Mutating a nanobody against the phosphatase SixA

The target is the phosphohistidine phosphatase SixA from Peptoniphilus.

Target sequence: MIYIIRHGKAEPHIKRDFDRELTEKGRVELKKNFEKFKEDFKSKNFKVYTSPYTRAVQTAEIFCDVFDTEYEILEELGFGNSGYADIVNKLGNDMDYILIGHQPYISEAIYKLTGANVAVKKGSIHRVG

Starting nanobody, numbered sequentially along the chain: QVQLQESGGGLVQAGGSLRLSCAASGTTFRWISIGWYRQAPGKQREWVAGIRFSGKTSYADFVKGRFTISRDNAKNTVFLQMNSLKPEDTAVYYCNRGAGSSSGPYYPWGKGTQVTVSS

This is the structural model for those sequences.
């Protein structure tokens, strides 16, 4: 199983975009959403990858607290790199993956992999594999 | 940004105890996971223990049963209680954001606190 997650709600641009942080509301909403996801996602063998951007790392920190696991930064999930569909297609079949990233790359990957046009809200979780 | 300050190190005899503190400032502590790390002279820095912001704890095998990590959210502080200290525990101890061993810290290191265990 492969899931892509859009980072949570972040503060407005009052600093460098790379360093923009999650809001308190965004953190609370993420925790609730991930606790609900844990009721359905029962994988015993999965990896978590995140964009290097602060808001994505902070989203990964909350995910990993809920799931009692660790994350790794994958630079290709940041801005300026190739699309997320290529990342998904390079992943193996012998474990599950969680990818934390940004729009518009998430919508583009979902469309390329599944043919669906779906709404991608901050903190939303999408199965693509 | 969070700033972390290590304290509580010192000189102690083998078999003794120390409690290290990691005080946080300038942030919302309730969302921060903290790990303790150590570096002995001539060795690589190694993970010792971690505590998630939910309170879940984890320990390196070499300290399990001797060290206890805890947090006090009212004081914005994480503690490392070190019991049954051995000379091989001599190191500079650091705290940093991130509770786990495999991801490593993605944040700058502080000055640390020296722990010296004499025989």
């Amino acid at each position: 199983m492969i899931y892509i997650i859009r980072h949570g709600k972040a503060e407005p641009h009052i600093k460098r975009d790379f360093d923009r942080e999650l809001t308190e509301k965004g953190r609370v909403e993420l925790k609730k959403n991930f606790e609900k996801f844990k009721e359905d996602f029962k994988s015993k063998n999965f990896k978590v990858y995140t964009s290097p951007y602060t808001r994505a790392v902070q989203t990964a920190e909350i995910f990993c607290d809920v799931f009692d696991t660790e994350y790794e930064i994958l630079e290709e999930l940041g801005f300026g790199n190739s699309g997320y569909a290529d990342i998904v297609n390079k992943l193996g079949n012998d474990m599950d993956y969680i990818l934390i990233g940004h729009q518009p790359y998430i919508s583009e990957a979902i469309y390329k992999l599944t043919g669906a046009n779906v709404a991608v809200k901050k903190g939303s979780i999408h199965r693509v594999g | 940004q969070v700033q972390l300050q290590e304290s509580g190190g010192g000189l102690v005899q083998a078999g003794g105890s120390l409690r290290l503190s990691c005080a946080a400032s300038g942030t919302t502590f309730r969302w921060i996971s903290i790990g303790w790390y150590r570096q002995a002279p001539g060795k690589q820095r190694e993970w010792v223990a971690g505590i998630r912001f939910s309170g879940k704890t984890s320990y390196a095998d070499f300290v399990k049963g001797r060290f206890t990590i805890s947090r006090d959210n009212a004081k914005n502080t994480v503690f490392l209680q070190m019991n049954s200290l051995k000379p091989e525990d001599t190191a500079v101890y650091y705290c940093n954001r991130g509770a786990g061993s495999s991801s490593g810290p993605y944040y700058p290191w502080g000055k640390g606190t020296q722990v010296t265990v004499s025989s």

All structures here, and the binding outcomes drawn from them, are computed rather than measured.

The first variant has alanine in place of the binder's Tyr107, a CDR3 residue that hydrogen-bonds to target Glu61. Probably, this mutation leaves the binder holding the target more tightly. Ala107 has no lasting contact, but binder Arg52 and Arg97 gain salt bridges to target Asp65 and Glu21, respectively. These may outweigh the lost hydrogen bonds. The variant becomes the incumbent, the design on which further mutations are made.

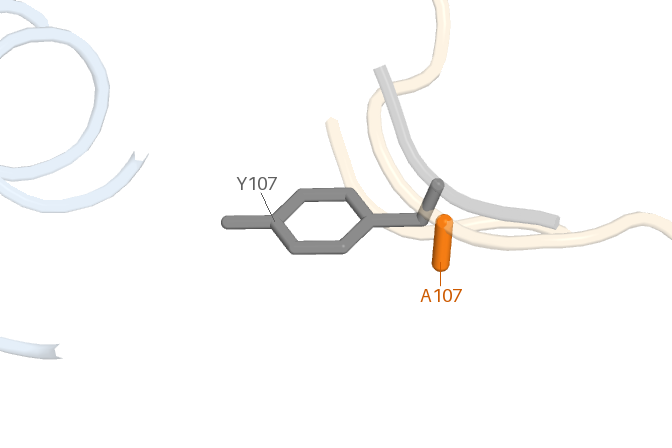
Alanine in place of Tyr107, with the old side chain gray and the new orange; target residues, blue in close-ups, are too distant to appear. The close-ups each come from a single predicted structure, whose polar contacts are dashed; a bond that most other predictions lack is treated as absent in the text.

Phenylalanine goes in place of Ser54, which hydrogen-bonds from CDR2 to target Asp65. Here is what the mutation does: it sharply lowers predicted affinity. No reliable complex emerges, perhaps because a large ring suits this small polar site poorly.

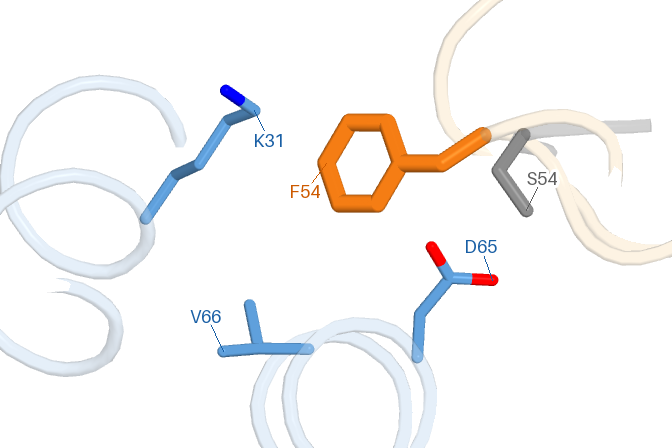
Phenylalanine in place of Ser54, with target Lys31, Asp65 and Val66.

Tyrosine goes in place of Phe53, which rests against target Ile62 and Asp65. In this variant, the predicted interaction is essentially unaffected, and the incumbent stays. The ring keeps its packing and adds a hydrogen bond to Asp65, possibly offset by binder Arg52 losing its salt bridge to target Asp68.

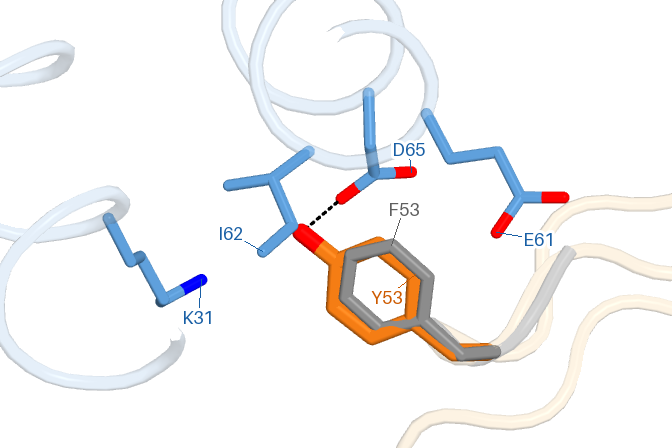
Tyrosine in place of Phe53, with target Glu61, Ile62 and Asp65.

In CDR1, tyrosine goes in place of Ser33, which grazes target Glu61. The binder is expected to hold the target far less tightly. Its placement becomes uncertain, suggesting too little room for a ring beside the target helix.

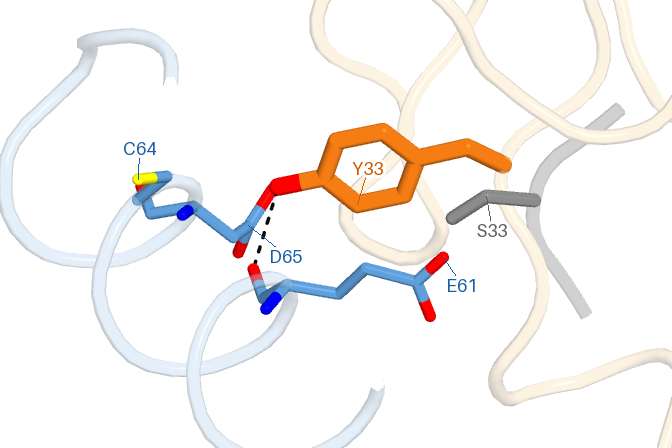
Tyrosine in place of Ser33, with target Glu61, Cys64 and Asp65.

Proline goes in place of Ser103, which lies against target Tyr71. The mutation lowers predicted affinity. Pro103 makes no persistent contact, and binder Arg52 loses its salt bridge to target Asp65, although binder Pro105 now meets target Ile73. Proline's restricted backbone may reshape CDR3.

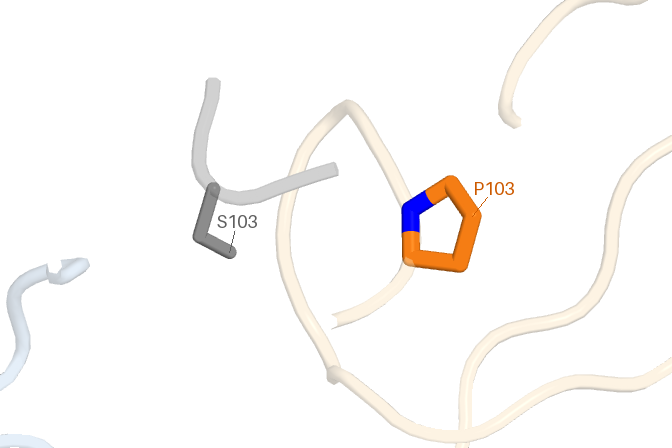
Proline in place of Ser103, with no target residue near enough to show.

Tyrosine goes in place of Arg52, which forms salt bridges with target Asp65, Asp68 and Glu70 and hydrogen-bonds to the target backbone at Cys64 and Thr69. In this variant, the modelled interaction is strongly disfavoured. There is no dependable binding geometry; a neutral ring presumably cannot replace a charged, multiple hydrogen-bond donor in this acidic patch.

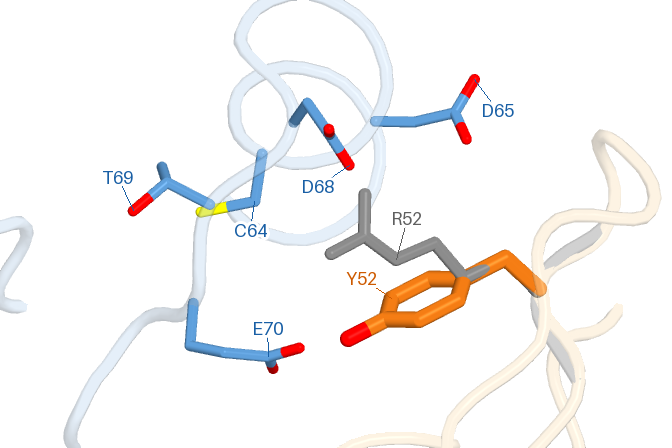
Tyrosine in place of Arg52, with target Asp65, Asp68 and Glu70.

The next variant combines asparagine in place of Arg30, histidine in place of Trp31 and asparagine in place of Arg52. Arg30 pairs with target Glu24; Trp31 hydrogen-bonds to that glutamate and also lies against target Arg27 and Ile62; Arg52 engages the acidic patch. Probably, these mutations leave the binder holding far less tightly. The complex cannot be modelled with confidence. Losing two positive charges and a broad ring is a plausible cause, but the effects cannot be separated here.

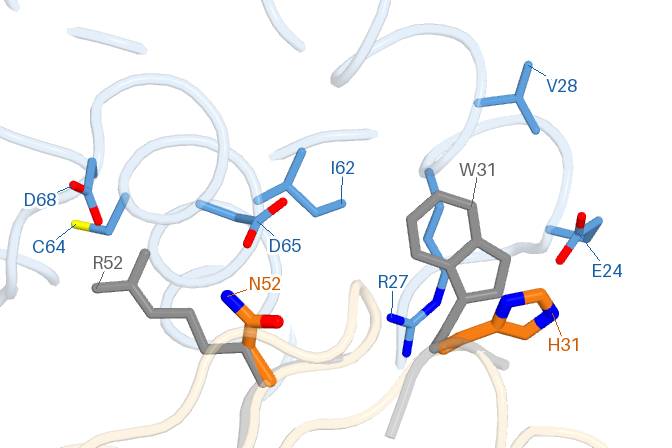
Histidine in place of Trp31 and asparagine in place of Arg52, with target Glu24, Arg27, Ile62, Asp65 and Asp68.

Leucine goes in place of Gly100, which only brushes target Glu70. This mutation raises predicted affinity, and the variant becomes the incumbent. Leu100 lies against target Glu70 and Tyr71, and binder Ser103 gains a hydrogen bond to that tyrosine. The aliphatic side chain probably covers loop surface that glycine cannot, outweighing the loss of the salt bridge between binder Arg52 and target Asp65.

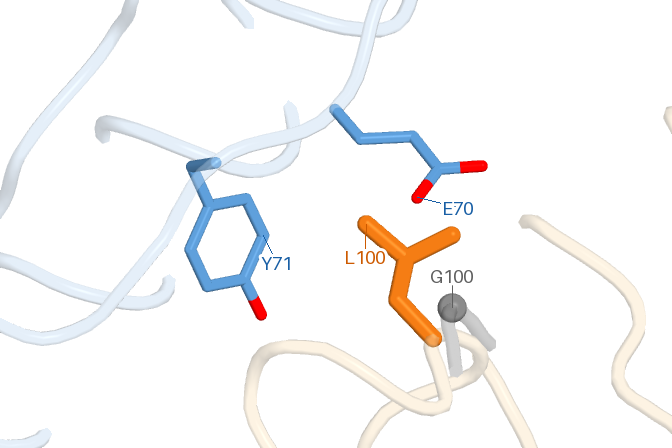
Leucine in place of Gly100, with target Glu70 and Tyr71.

Three mutations come together: aspartate in place of Ser33, arginine in place of Ser102 and tyrosine in place of Ala107. Ser33 grazes target Glu61, Ser102 hydrogen-bonds to the backbone of target Tyr71, and Ala107 has no stable partner. In this variant, the predicted interaction is favoured, and all three enter the incumbent.

The binder shifts on the target. Arg102 hydrogen-bonds to target Thr69 and engages target Glu70 through packing, a salt bridge and a backbone hydrogen bond. Asp33 sits against target Glu61 despite their like charges, and Tyr107 just reaches target Val57. Binder Trp31 loses some contacts while CDR2 gains others. Arginine's charge plausibly suits the acidic loop, but no single mutation can be credited.

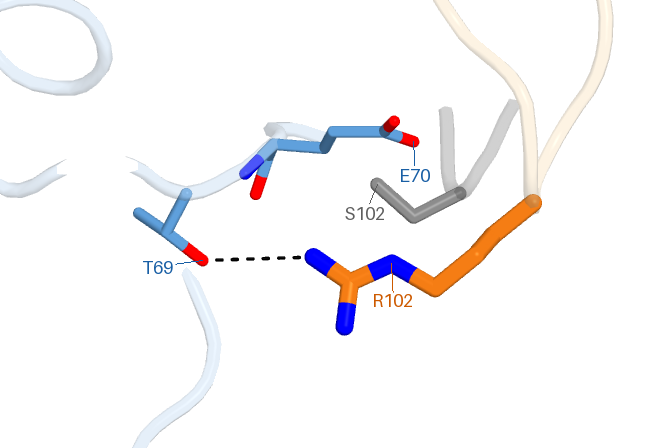
Arginine in place of Ser102, with target Thr69 and Glu70.

Isoleucine goes in place of Thr28, a CDR1 residue in slight contact with target Glu21. The binder probably holds the target far less tightly. Ile28 finds no lasting partner and the binder moves, losing contacts from Phe53, Lys56 and Ser101 to target Glu61, Asp65 and Glu70, respectively. The cost therefore seems indirect.

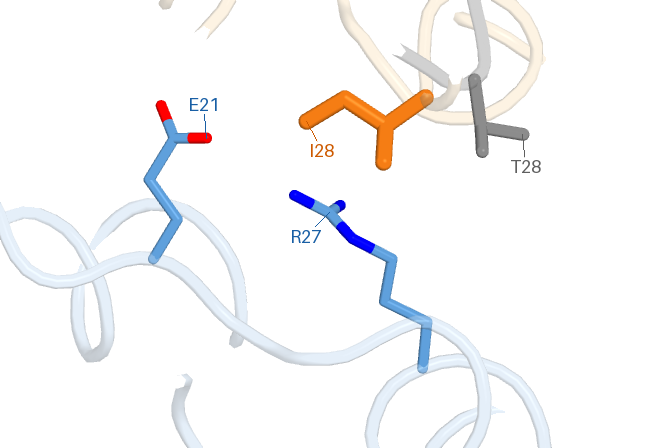
Isoleucine in place of Thr28, with target Glu21 and Arg27.

Asparagine goes in place of Gly104, which has no regular contact with the target. The mutation lowers computed affinity. Asn104 also lacks a partner, while binder Leu100 leaves target Tyr71 and hydrogen bonds to target Glu70 are lost. Glycine may permit a CDR3 shape that positions its neighbours.

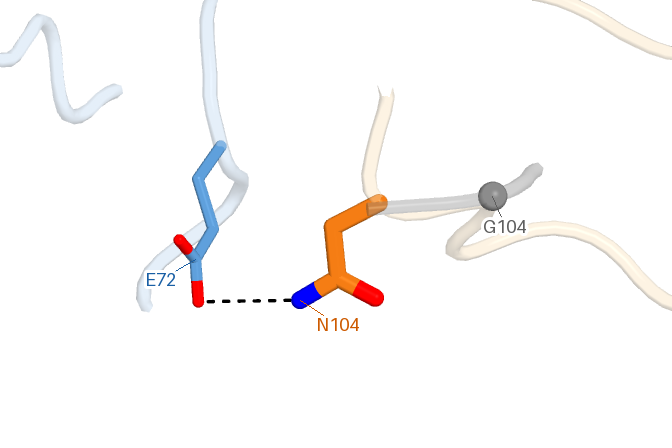
Asparagine in place of Gly104, with target Glu72.

Proline goes in place of Ser101, whose backbone and side chain both hydrogen-bond to target Glu70. In this variant, the predicted interaction is strongly disfavoured. Pro101 merely skims the glutamate, and nearby CDR3 packing rearranges. Proline has neither an amide hydrogen nor a hydroxyl, which likely explains the loss.

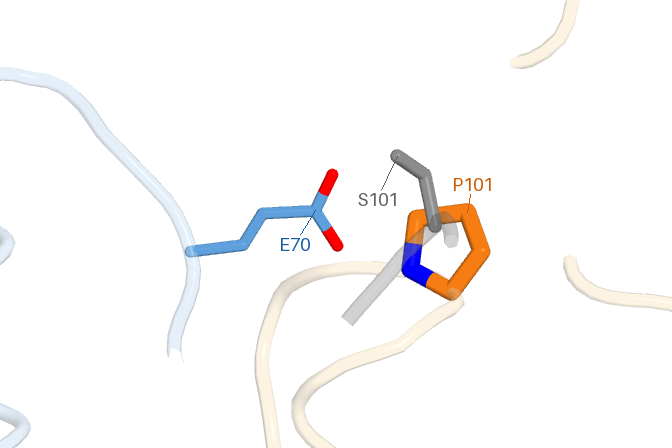
Proline in place of Ser101, with target Glu70.

Glycine goes back in place of Leu100, which covers target Glu70 and Tyr71. Probably, the reversal leaves the binder holding far less tightly. Gly100 hardly reaches Glu70, and binder Ser103 parts from target Glu72. Leucine's packing thus appears to matter in the shifted arrangement too.

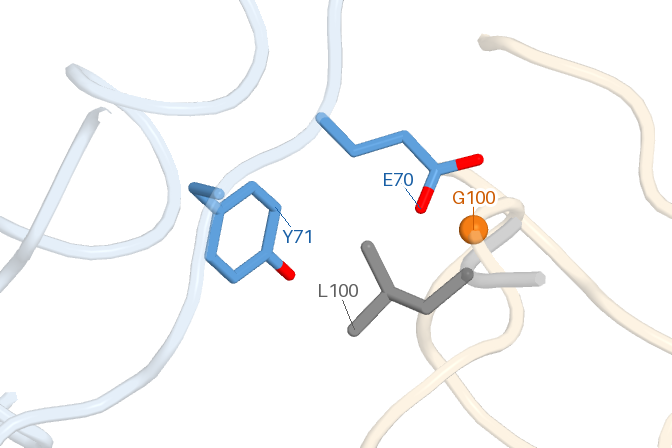
Glycine in place of Leu100, with target Glu70 and Tyr71.

Proline goes in place of Ala99, which lightly touches target Glu70. Here is the predicted effect: affinity falls steeply. Pro99 packs against target Tyr71 and Ile73, but binder Leu100 loses that tyrosine and binder Ser101 loses its hydrogen bonds to Glu70. The new packing apparently displaces more valuable interactions.

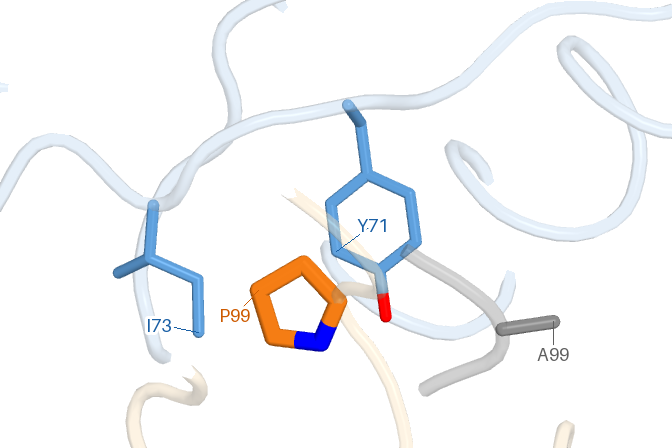
Proline in place of Ala99, with target Tyr71 and Ile73.

Proline again goes in place of Ser103, which in this incumbent rests on target Glu72. The modelled interaction is strongly disfavoured. Pro103 has no steady partner, binder Arg102 loses its salt bridge to target Glu70, and binder Leu100 leaves target Tyr71. In both backgrounds, proline seems to distort the loop.

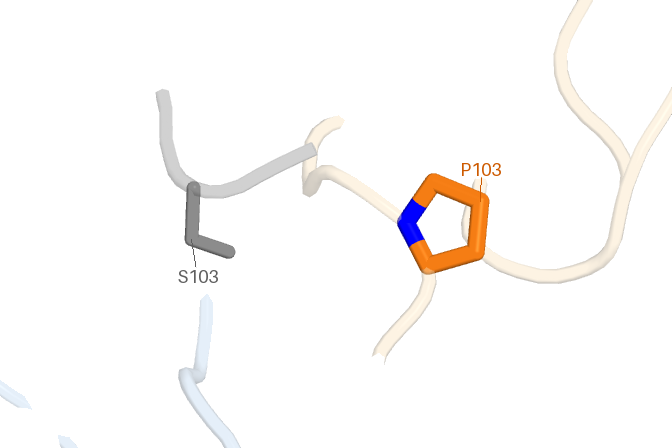
Proline in place of Ser103, with no target residue within drawing distance.

Asparagine alone goes in place of Arg52, which now lies against target Asp65 and hydrogen-bonds to the target backbone at Cys64 and Thr69. The binder is expected to hold far less tightly. No trustworthy placement is found. Since neither asparagine nor tyrosine substitutes, the site probably needs arginine's reach, its charge or both.

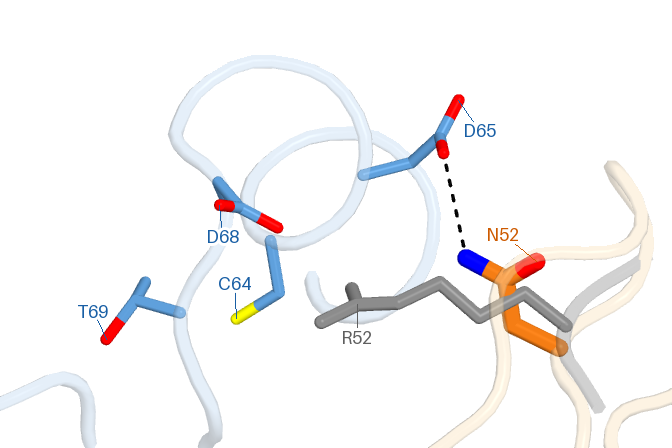
Asparagine in place of Arg52, with target Cys64, Asp65, Asp68 and Thr69.

Arginine goes in place of Ser54, still hydrogen-bonded to target Asp65. The mutation greatly lowers predicted affinity. The complex is poorly defined even though the new charge complements aspartate. Together with the phenylalanine result, this suggests a limit on size.

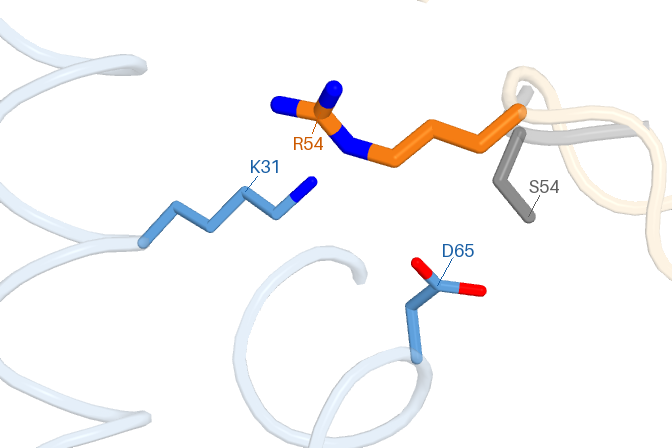
Arginine in place of Ser54, with target Lys31 and Asp65.

The best design is the remaining incumbent, predicted to bind far better than the starting nanobody. It differs by Asp33, Leu100 and Arg102, position 107 having returned to tyrosine.

Final sequence: QVQLQESGGGLVQAGGSLRLSCAASGTTFRWIDIGWYRQAPGKQREWVAGIRFSGKTSYADFVKGRFTISRDNAKNTVFLQMNSLKPEDTAVYYCNRGALSRSGPYYPWGKGTQVTVSS

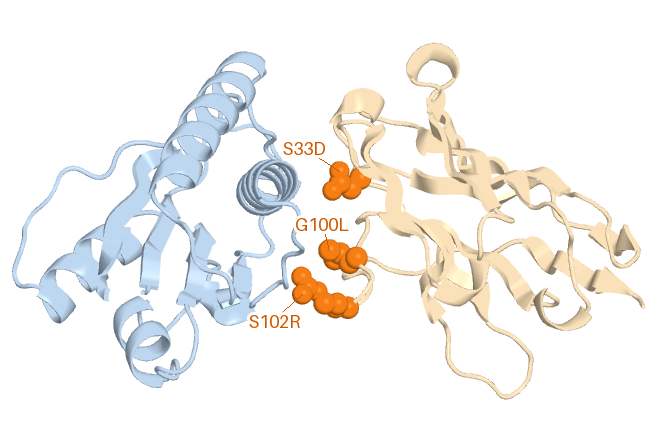
The final complex, with the target pale blue, the binder pale orange and side chains that differ from the start as orange spheres.

The predictions favour a binder that meets this acidic surface with well-placed positive charges, hydrogen-bond donors and close packing. Along the target helix bearing Glu61 to Asp65, they favour the binder's long, basic Arg52, an aromatic ring at 53 and the small, polar Ser54, with Lys56 adding a salt bridge. Binder Arg30 and Trp31 supply charge and a broad ring near target Glu24, though neither is tested alone.

Along the target loop from Thr69 to Ile73, the favoured CDR3 offers aliphatic bulk at 100, backbone and side-chain donors at 101, and serine and glycine at 103 and 104. Its Tyr106 covers target Pro52, Ile73 and Glu75. Binder Arg102 and Asp33 are supported only as part of a combination.

The predictions argue against proline at binder positions 99, 101 and 103, tyrosine at 33, large side chains at 54, isoleucine at 28 and replacement of Arg52. On this target, a new contact appears to help only when the interactions it disturbs are worth less.